Designing a minibinder against the small subunit of 3-isopropylmalate dehydratase

An arginine stands on a target helix where the binder's second helix ends, close enough for backbone hydrogen bonds. It belongs to a largely helical site, mixing nonpolar and charged side chains, on the small subunit of bacterial 3-isopropylmalate dehydratase, an enzyme of leucine biosynthesis. The binder has 87 residues. Every structure and binding outcome here comes from computation, not experiment.

Target sequence: MTKVKGRVRKFGDNIDTDVIAPGPFLQLPIEEMKKYTFSPIQPDFYKTVQEGDIIVAGNNFGCGSSREQATYVVKALGIRFIVSESIARIFFRNCIGLGIYPIISKGVSKIFEEGDEIEIDFTTGEIKNLKTGKKTSFEPLTGTPLEILESGGILSILKKKIEKEE

Starting binder: MKEALKYILKYIYYKMKEGEEAMEQAYDFLEEVLDLLFFDPDDPDDRKIKNEVIELVRKEIKKAKKNKGSYEDIEELAEELLKIINR

The predicted pose of the binder on its target:
């Protein structure tokens, strides 16, 4: 993966796991639960989200509880990349485990608005707003986290390792 | 995360059959995954729990080796590990 583009879905600071995967719906199967993703702040998110949309957010994205369902619903909606000023540690690692690429980029929330087109260059670490030409940067992941992400998640990489043994 | 634990255990089980060096590399991978996906490596309490998990896995794999790879309890072991991790 060298470059990706996508439509920006913009959020602010402190988007917690109760906003991402609201508590009343945690007993539902993921395919039903995903219909309520972000519903406390964007009730229509499920109706407007498209495969390949990229989240851009402020500080502390994914804060709150260690709710795994938050990453499951985001992936189920076709989101593969989350770009934020900062990402809560547990959410960050849950993203990697599920094959969602978490990107931390200082200043990114200031250069994107809802519906802008974002380009991410994993070779250079450049992030560009294709509407305005504004740029910022990030540190691309390397090593085992990257291997997990490129495989599509921890289950995908482990299934590949096991298949080679049979 | 239960499913991930099951696949990691299965991977270690296969590497056990390849020999000591392959098995130790599989344990290094387990520890790396635990630090990456399950524990905070800077939290002393998490480090203690992680070590408990690794010791339990080593113990159960050693039993499986003696029983010609009888690993029929993989579901049960993964559930036990998850309970330890979530304490």
């Amino acid at each position: 993966m060298t470059k990706v583009k996508g439509r920006v879905r913009k959020f602010g600071d402190n988007i917690d796991t109760d906003v991402i995967a609201p508590g009343p719906f945690l007993q539902l199967p993921i395919e039903e639960m995903k219909k309520y993703t972000f519903s406390p702040i964007q009730p229509d998110f499920y109706k407007t989200v498209q495969e390949g949309d990229i989240i851009v957010a402020g500080n502390n994205f994914g804060c709150g509880s260690s709710r795994e369902q938050a990453t499951y619903v985001v992936k189920a909606l076709g989101i593969r990349f989350i770009v934020s000023e900062s990402i809560a540690r547990i959410f960050f690692r849950n993203c990697i485990g599920l094959g969602i690429y978490p990107i931390i980029s200082k200043g990114v929330s200031k250069i994107f608005e809802e519906g802008d087109e974002i380009e991410i260059d994993f070779t250079t670490g450049e992030i560009k707003n294709l509407k305005t030409g504004k740029k910022t940067s990030f540190e691309p992941l390397t090593g085992t986290p990257l291997e997990i992400l490129e495989s599509g998640g921890i289950l995908s990489i482990l299934k590949k390792k096991i298949e080679k043994e049979e | 995360m239960k499913e991930a634990l099951k696949y990691i255990l299965k991977y270690i089980y296969y590497k056990m059959k390849e020999g000591e060096e392959a098995m130790e590399q599989a344990y290094d991978f387990l520890e790396e995954v635990l630090d990456l996906l399950f524990f905070d490596p800077d939290d002393p309490d998490d480090r203690k729990i992680k070590n408990e998990v690794i010791e339990l896995v080593r113990k159960e794999i050693k039993k499986a080796k003696k029983n010609k790879g009888s690993y029929e309890d993989i579901e049960e072991l993964a559930e036990e590990l998850l309970k330890i991790i979530n304490r």

That arginine is the target's R93. At the start, the binder's first helix runs along target residues L155, L158, I162 and E165. Its second helix meets I96, G97, P145 and I154, and in the following loop its D40 forms a salt bridge with the target's R89. Below, residues numbered 53 or lower are the binder's and higher ones are the target's. Each round modifies the best design so far, called the working design.

Round 1. Carrying L36->Y + D40->K, the predicted complex appears far less stable than the starting one. L36, on the second helix, packs against the target's I96 and P145, while D40 pairs with R89. The variant has no reliable placement, so its contacts are unknown. Tyrosine may be too bulky, and lysine would bring a positive charge up to an arginine, but the two effects cannot be separated. The starting design stays.

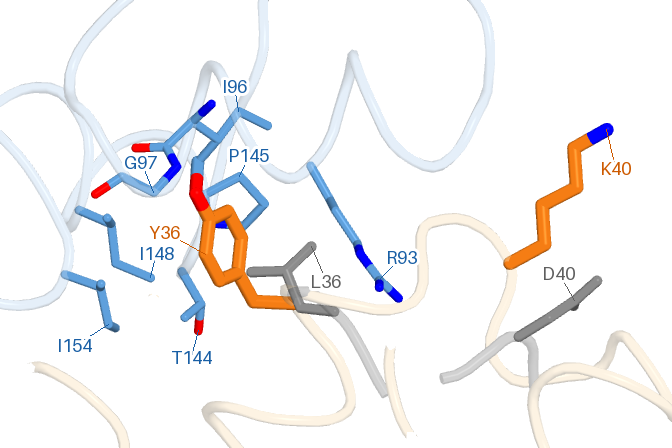
L36->Y + D40->K near target residues R93, I96 and P145, with old side chains in gray, new ones in orange and target residues in blue. The close-ups each come from a single predicted structure, whose polar contacts are dashed; some don't hold up in repeat predictions, and the text doesn't count them.

Round 2. For the I8->M + D35->F variant, the predicted strength of binding grows. On the first helix, M8 rests on the target's L158 just as isoleucine does. On the second, D35 has no steady partner and F35 only grazes R93. Meanwhile F29 loses L158, and L37 loses its packing and backbone hydrogen bond with R93. These contacts do not explain the gain, and neither substitution can claim it alone. Both enter the working design.

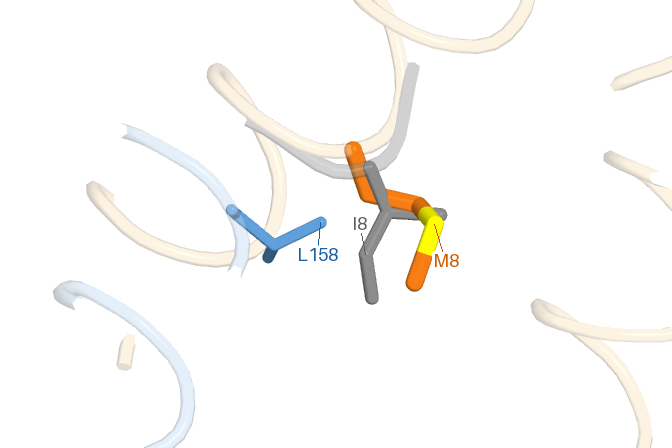
I8->M beside the target's L158.

Round 3. If K10->G + F39->L + D40->E is tested, it should come out far behind the working design. Beforehand, K10 on the first helix brushes the target's I162, while in the loop F39 makes a backbone hydrogen bond with R93 and D40 pairs with R89. Afterwards the model cannot place the binder with confidence. Glycine tends to destabilize helices, and glutamate holds the same charge as aspartate but farther out. Either could matter, and all three substitutions are dropped.

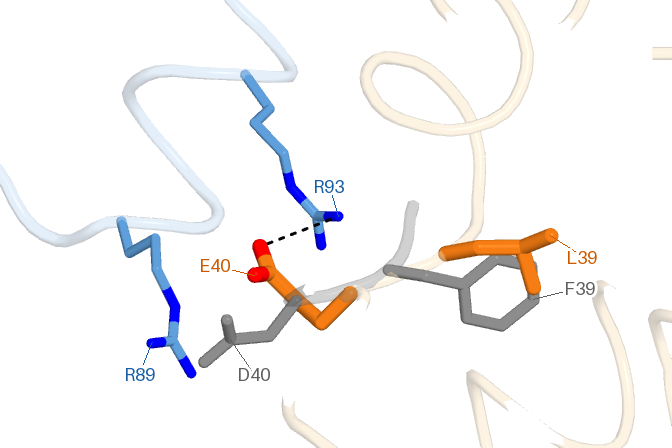
F39->L + D40->E with the target's R89 and R93.

Round 4. In the F38->I variant, predicted recognition of the target is poorer than in the working design. F38, at the end of the second helix, hardly meets R93, whereas I38 makes a backbone hydrogen bond with it. An added bond does not account for a loss. Perhaps isoleucine, branched close to the backbone, supports this helix end less well. F38 stays.

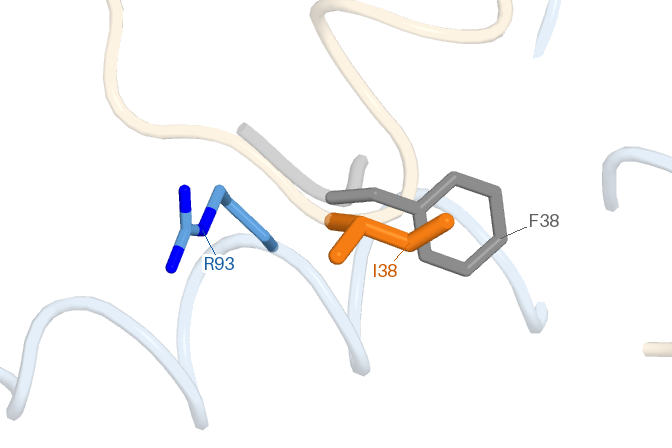
F38->I next to the target's R93.

Round 5. For M8->Q, the model expects binding to fall. Glutamine still lies against the target's L158, and F29 gains I154 and L158 while L37 loses G97. Glutamine is about as long as methionine but ends in a polar amide, which is probably a poor match for a leucine surface. M8 is retained.

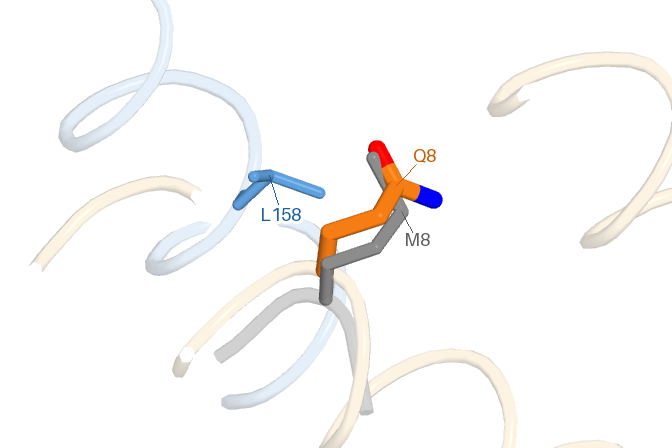
M8->Q against the target's L158.

Round 6. Under the Y14->I variant, the modelled interaction with the target is essentially unaffected. Y14, on the first helix, covers the target's I162 and E165, and the smaller isoleucine keeps only I162. A backbone hydrogen bond with R93 also shifts from F39 to L37. The aromatic ring seems dispensable, but with no clear gain the working design keeps Y14.

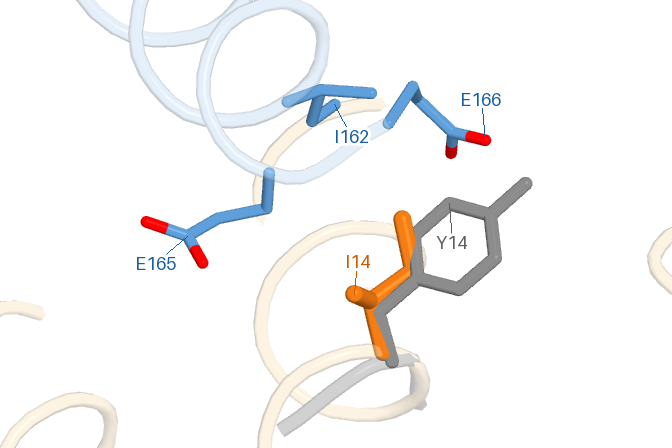
Y14->I near the target's I162, E165 and E166.

Round 7. Carrying K2->R + L36->T + F39->L, the predicted complex appears more stable than that of the working design. Neither residue at position 2 holds a steady target contact. T36 gives up leucine's contact with I96 and its backbone bond to R93, keeps P145 and adds I148. L39 preserves the loop's backbone bond to R93. Elsewhere, L37 gains I96 and I148, and M1 gains a backbone bond to the target's E68. A smaller residue at 36 may let L37 settle in, though no substitution is isolated. All three are carried forward. Since F39->L is tolerated here, suspicion for round 3 leans toward positions 10 and 40.

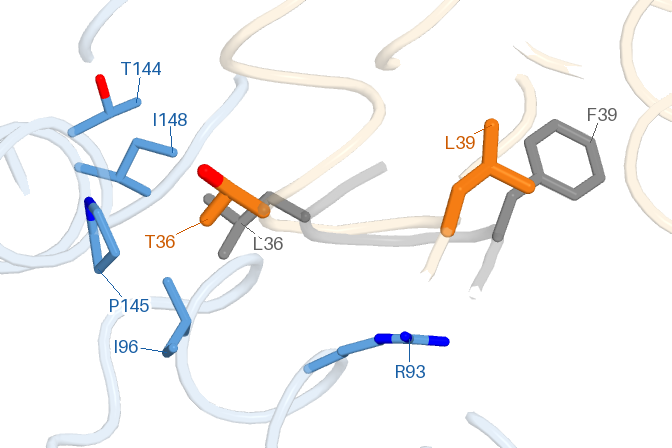
L36->T + F39->L among the target's R93, I96, P145 and I148.

Round 8. For the Y14->I variant, now made on the updated working design, the predicted strength of binding grows. This time tyrosine touches only the target's I162, and isoleucine does the same. A compact nonpolar side chain plausibly suits that partner, but the contacts do not show why the result differs from round 6. A substitution's value can depend on the sequence around it. I14 is adopted.

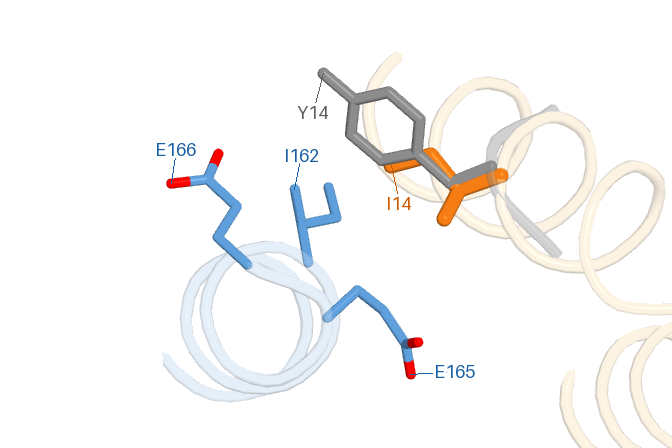
Y14->I in the updated design, with the target's I162, E165 and E166.

Round 9. If Y7->F is tested, it should come out about level with the working design. Y7, on the first helix, packs against the target's L155, L158 and K159. Phenylalanine keeps these and adds I162, while T36 loses I148. The tyrosine hydroxyl appears to contribute little. Y7 remains.

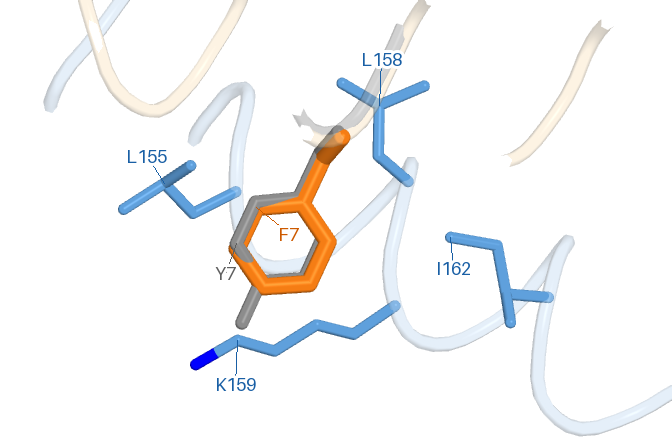
Y7->F against the target's L155, L158, K159 and I162.

Round 10. In the L37->V variant, computed recognition of the target is weaker than in the working design. From the second helix, L37 spans the target's I96, G97, I148 and I154, but the shorter valine reaches only I96 and G97. Y7 gains I162 as I14 loses it, and the backbone bonds from M1 to E68 and F38 to R93 disappear. Leucine's length is probably needed to fill this nonpolar patch, and L37 is kept.

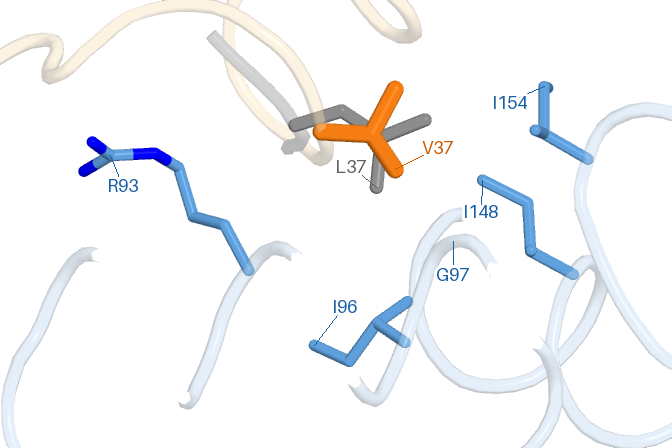
L37->V among the target's I96, G97, I148 and I154.

Round 11. For E18->K, the model expects binding to rise. E18, on the first helix, holds a negative charge close to the target's negative E165. Lysine replaces that pairing with a salt bridge, and no other contact changes. Turning repulsion into attraction is the likely reason for the gain. K18 joins the working design.

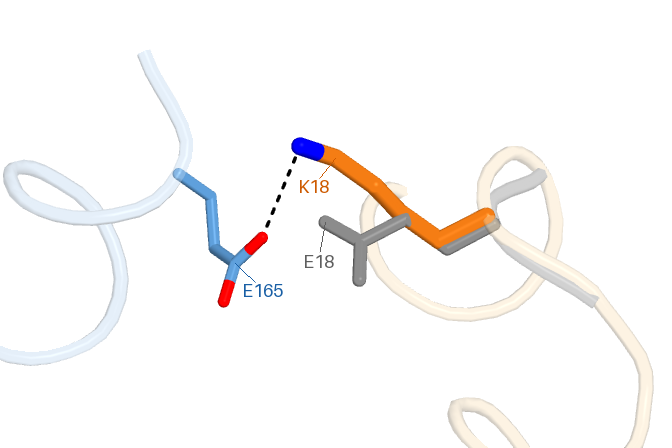
E18->K facing the target's E165.

Round 12. Under the Y7->L + V53->I variant, the predicted interaction with the target is about the same. In this working design Y7 touches the target's L155, L158, K159 and I162, and leucine reaches them all. Position 53, on the third helix, has no steady target contact either way. Taken with round 9, this suggests that position 7 needs nonpolar bulk more than a ring. Neither substitution is kept.

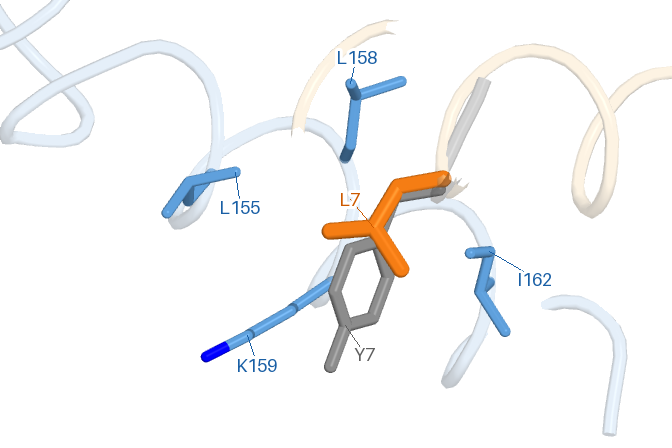
Y7->L beside the target's L155, L158, K159 and I162.

Round 13. Carrying Y11->T + K18->R + L39->V, the predicted complex appears much less stable than that of the working design. Y11, on the first helix, lies across the target's K161 and I162, K18 pairs with E165, and L39 makes its backbone bond to R93. No dependable binding arrangement emerges for the variant. Arginine keeps the charge, so losing the large tyrosine or adding branching next to the loop's backbone seems more suspect, though nothing is tested alone. The working design is unchanged.

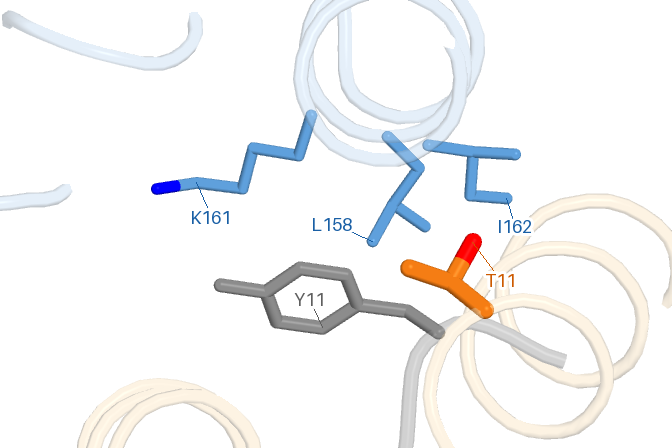
Y11->T near the target's L158, K161 and I162, with the variant laid onto the earlier design's pose.

Round 14. For the K18->E + L39->M variant, the predicted strength of binding shrinks. Glutamate exchanges the salt bridge with the target's E165 for a meeting of like charges, while M39 keeps the backbone bond to R93. Because round 11 isolates the opposite change at position 18, the charge is the probable cause, although methionine may contribute. K18 and L39 stay.

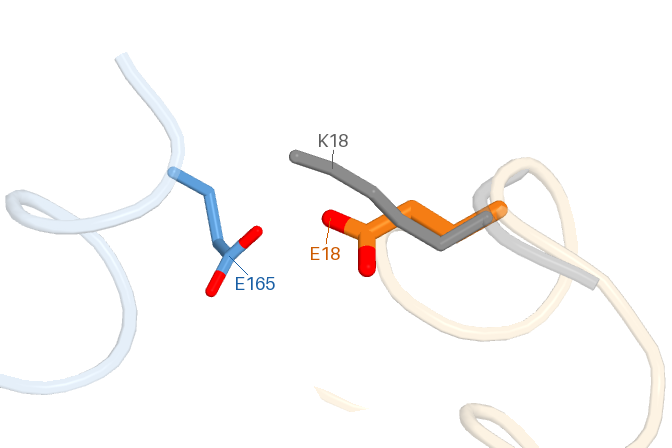
K18->E opposite the target's E165.

Round 15. If E3->K + K15->D + D40->Q is tested, it should finish well behind the working design, by a large margin. On the first helix, E3 rests against the target's L155 and K15 forms a salt bridge with E165. In the loop, D40 pairs with R89. The variant's position on the target is too uncertain to read contacts from. Aspartate would face E165 with a like charge, and glutamine has no charge to offer R89, but the blame cannot be divided. None is adopted.

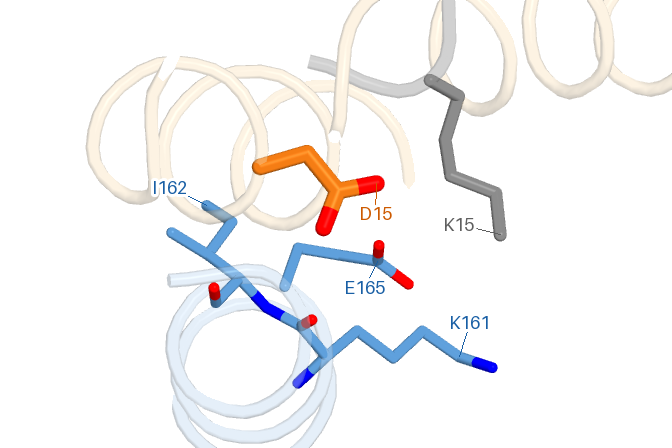
K15->D near the target's K161, I162 and E165, with the variant laid onto the earlier design's pose.

The best design overall is the one from round 11, carrying K2->R + I8->M + Y14->I + E18->K + D35->F + L36->T + F39->L. It is predicted to bind far better than the start, and its interface is modelled with confidence.

Final binder: MREALKYMLKYIYIKMKKGEEAMEQAYDFLEEVLFTLFLDPDDPDDRKIKNEVIELVRKEIKKAKKNKGSYEDIEELAEELLKIINR

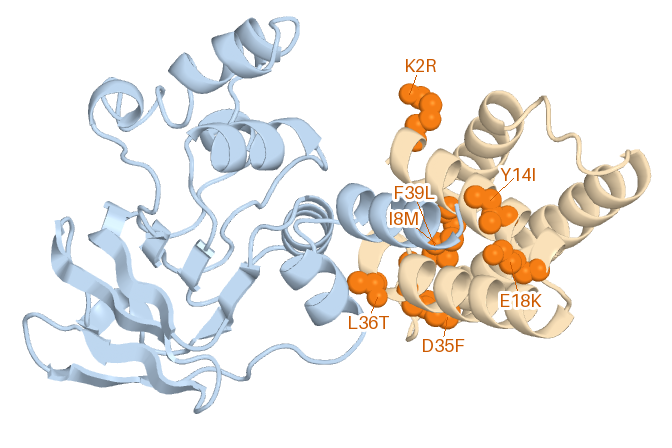
The whole final complex, with the target in pale blue, the binder in pale orange and the side chains that differ from the start as orange spheres.

What the predictions favor against this target is nonpolar packing flanked by matched charges. Along the target's L155, L158 and I162, the binder's first helix does well with a sizeable nonpolar side chain at 7, methionine rather than glutamine at 8, and isoleucine at 14. Y11 covers K161 and I162 and is prudent to keep. Facing E165, the predictions favor lysine at 18 alongside K15, and disfavor an acid at 18.

On the second helix, the predictions favor leucine over the shorter valine at 37, to span the target's I96, G97, I148 and I154, and phenylalanine over isoleucine at 38. Threonine fits at 36 against P145, while F29, E32 and V33 meet L158, T144 and I154 respectively, though those three are never varied. In the loop, several side chains at 39 preserve the backbone bond to R93. Aspartate is the safest choice at 40, opposite R89: every variant replacing it loses a reliable predicted placement, although always in company with other substitutions.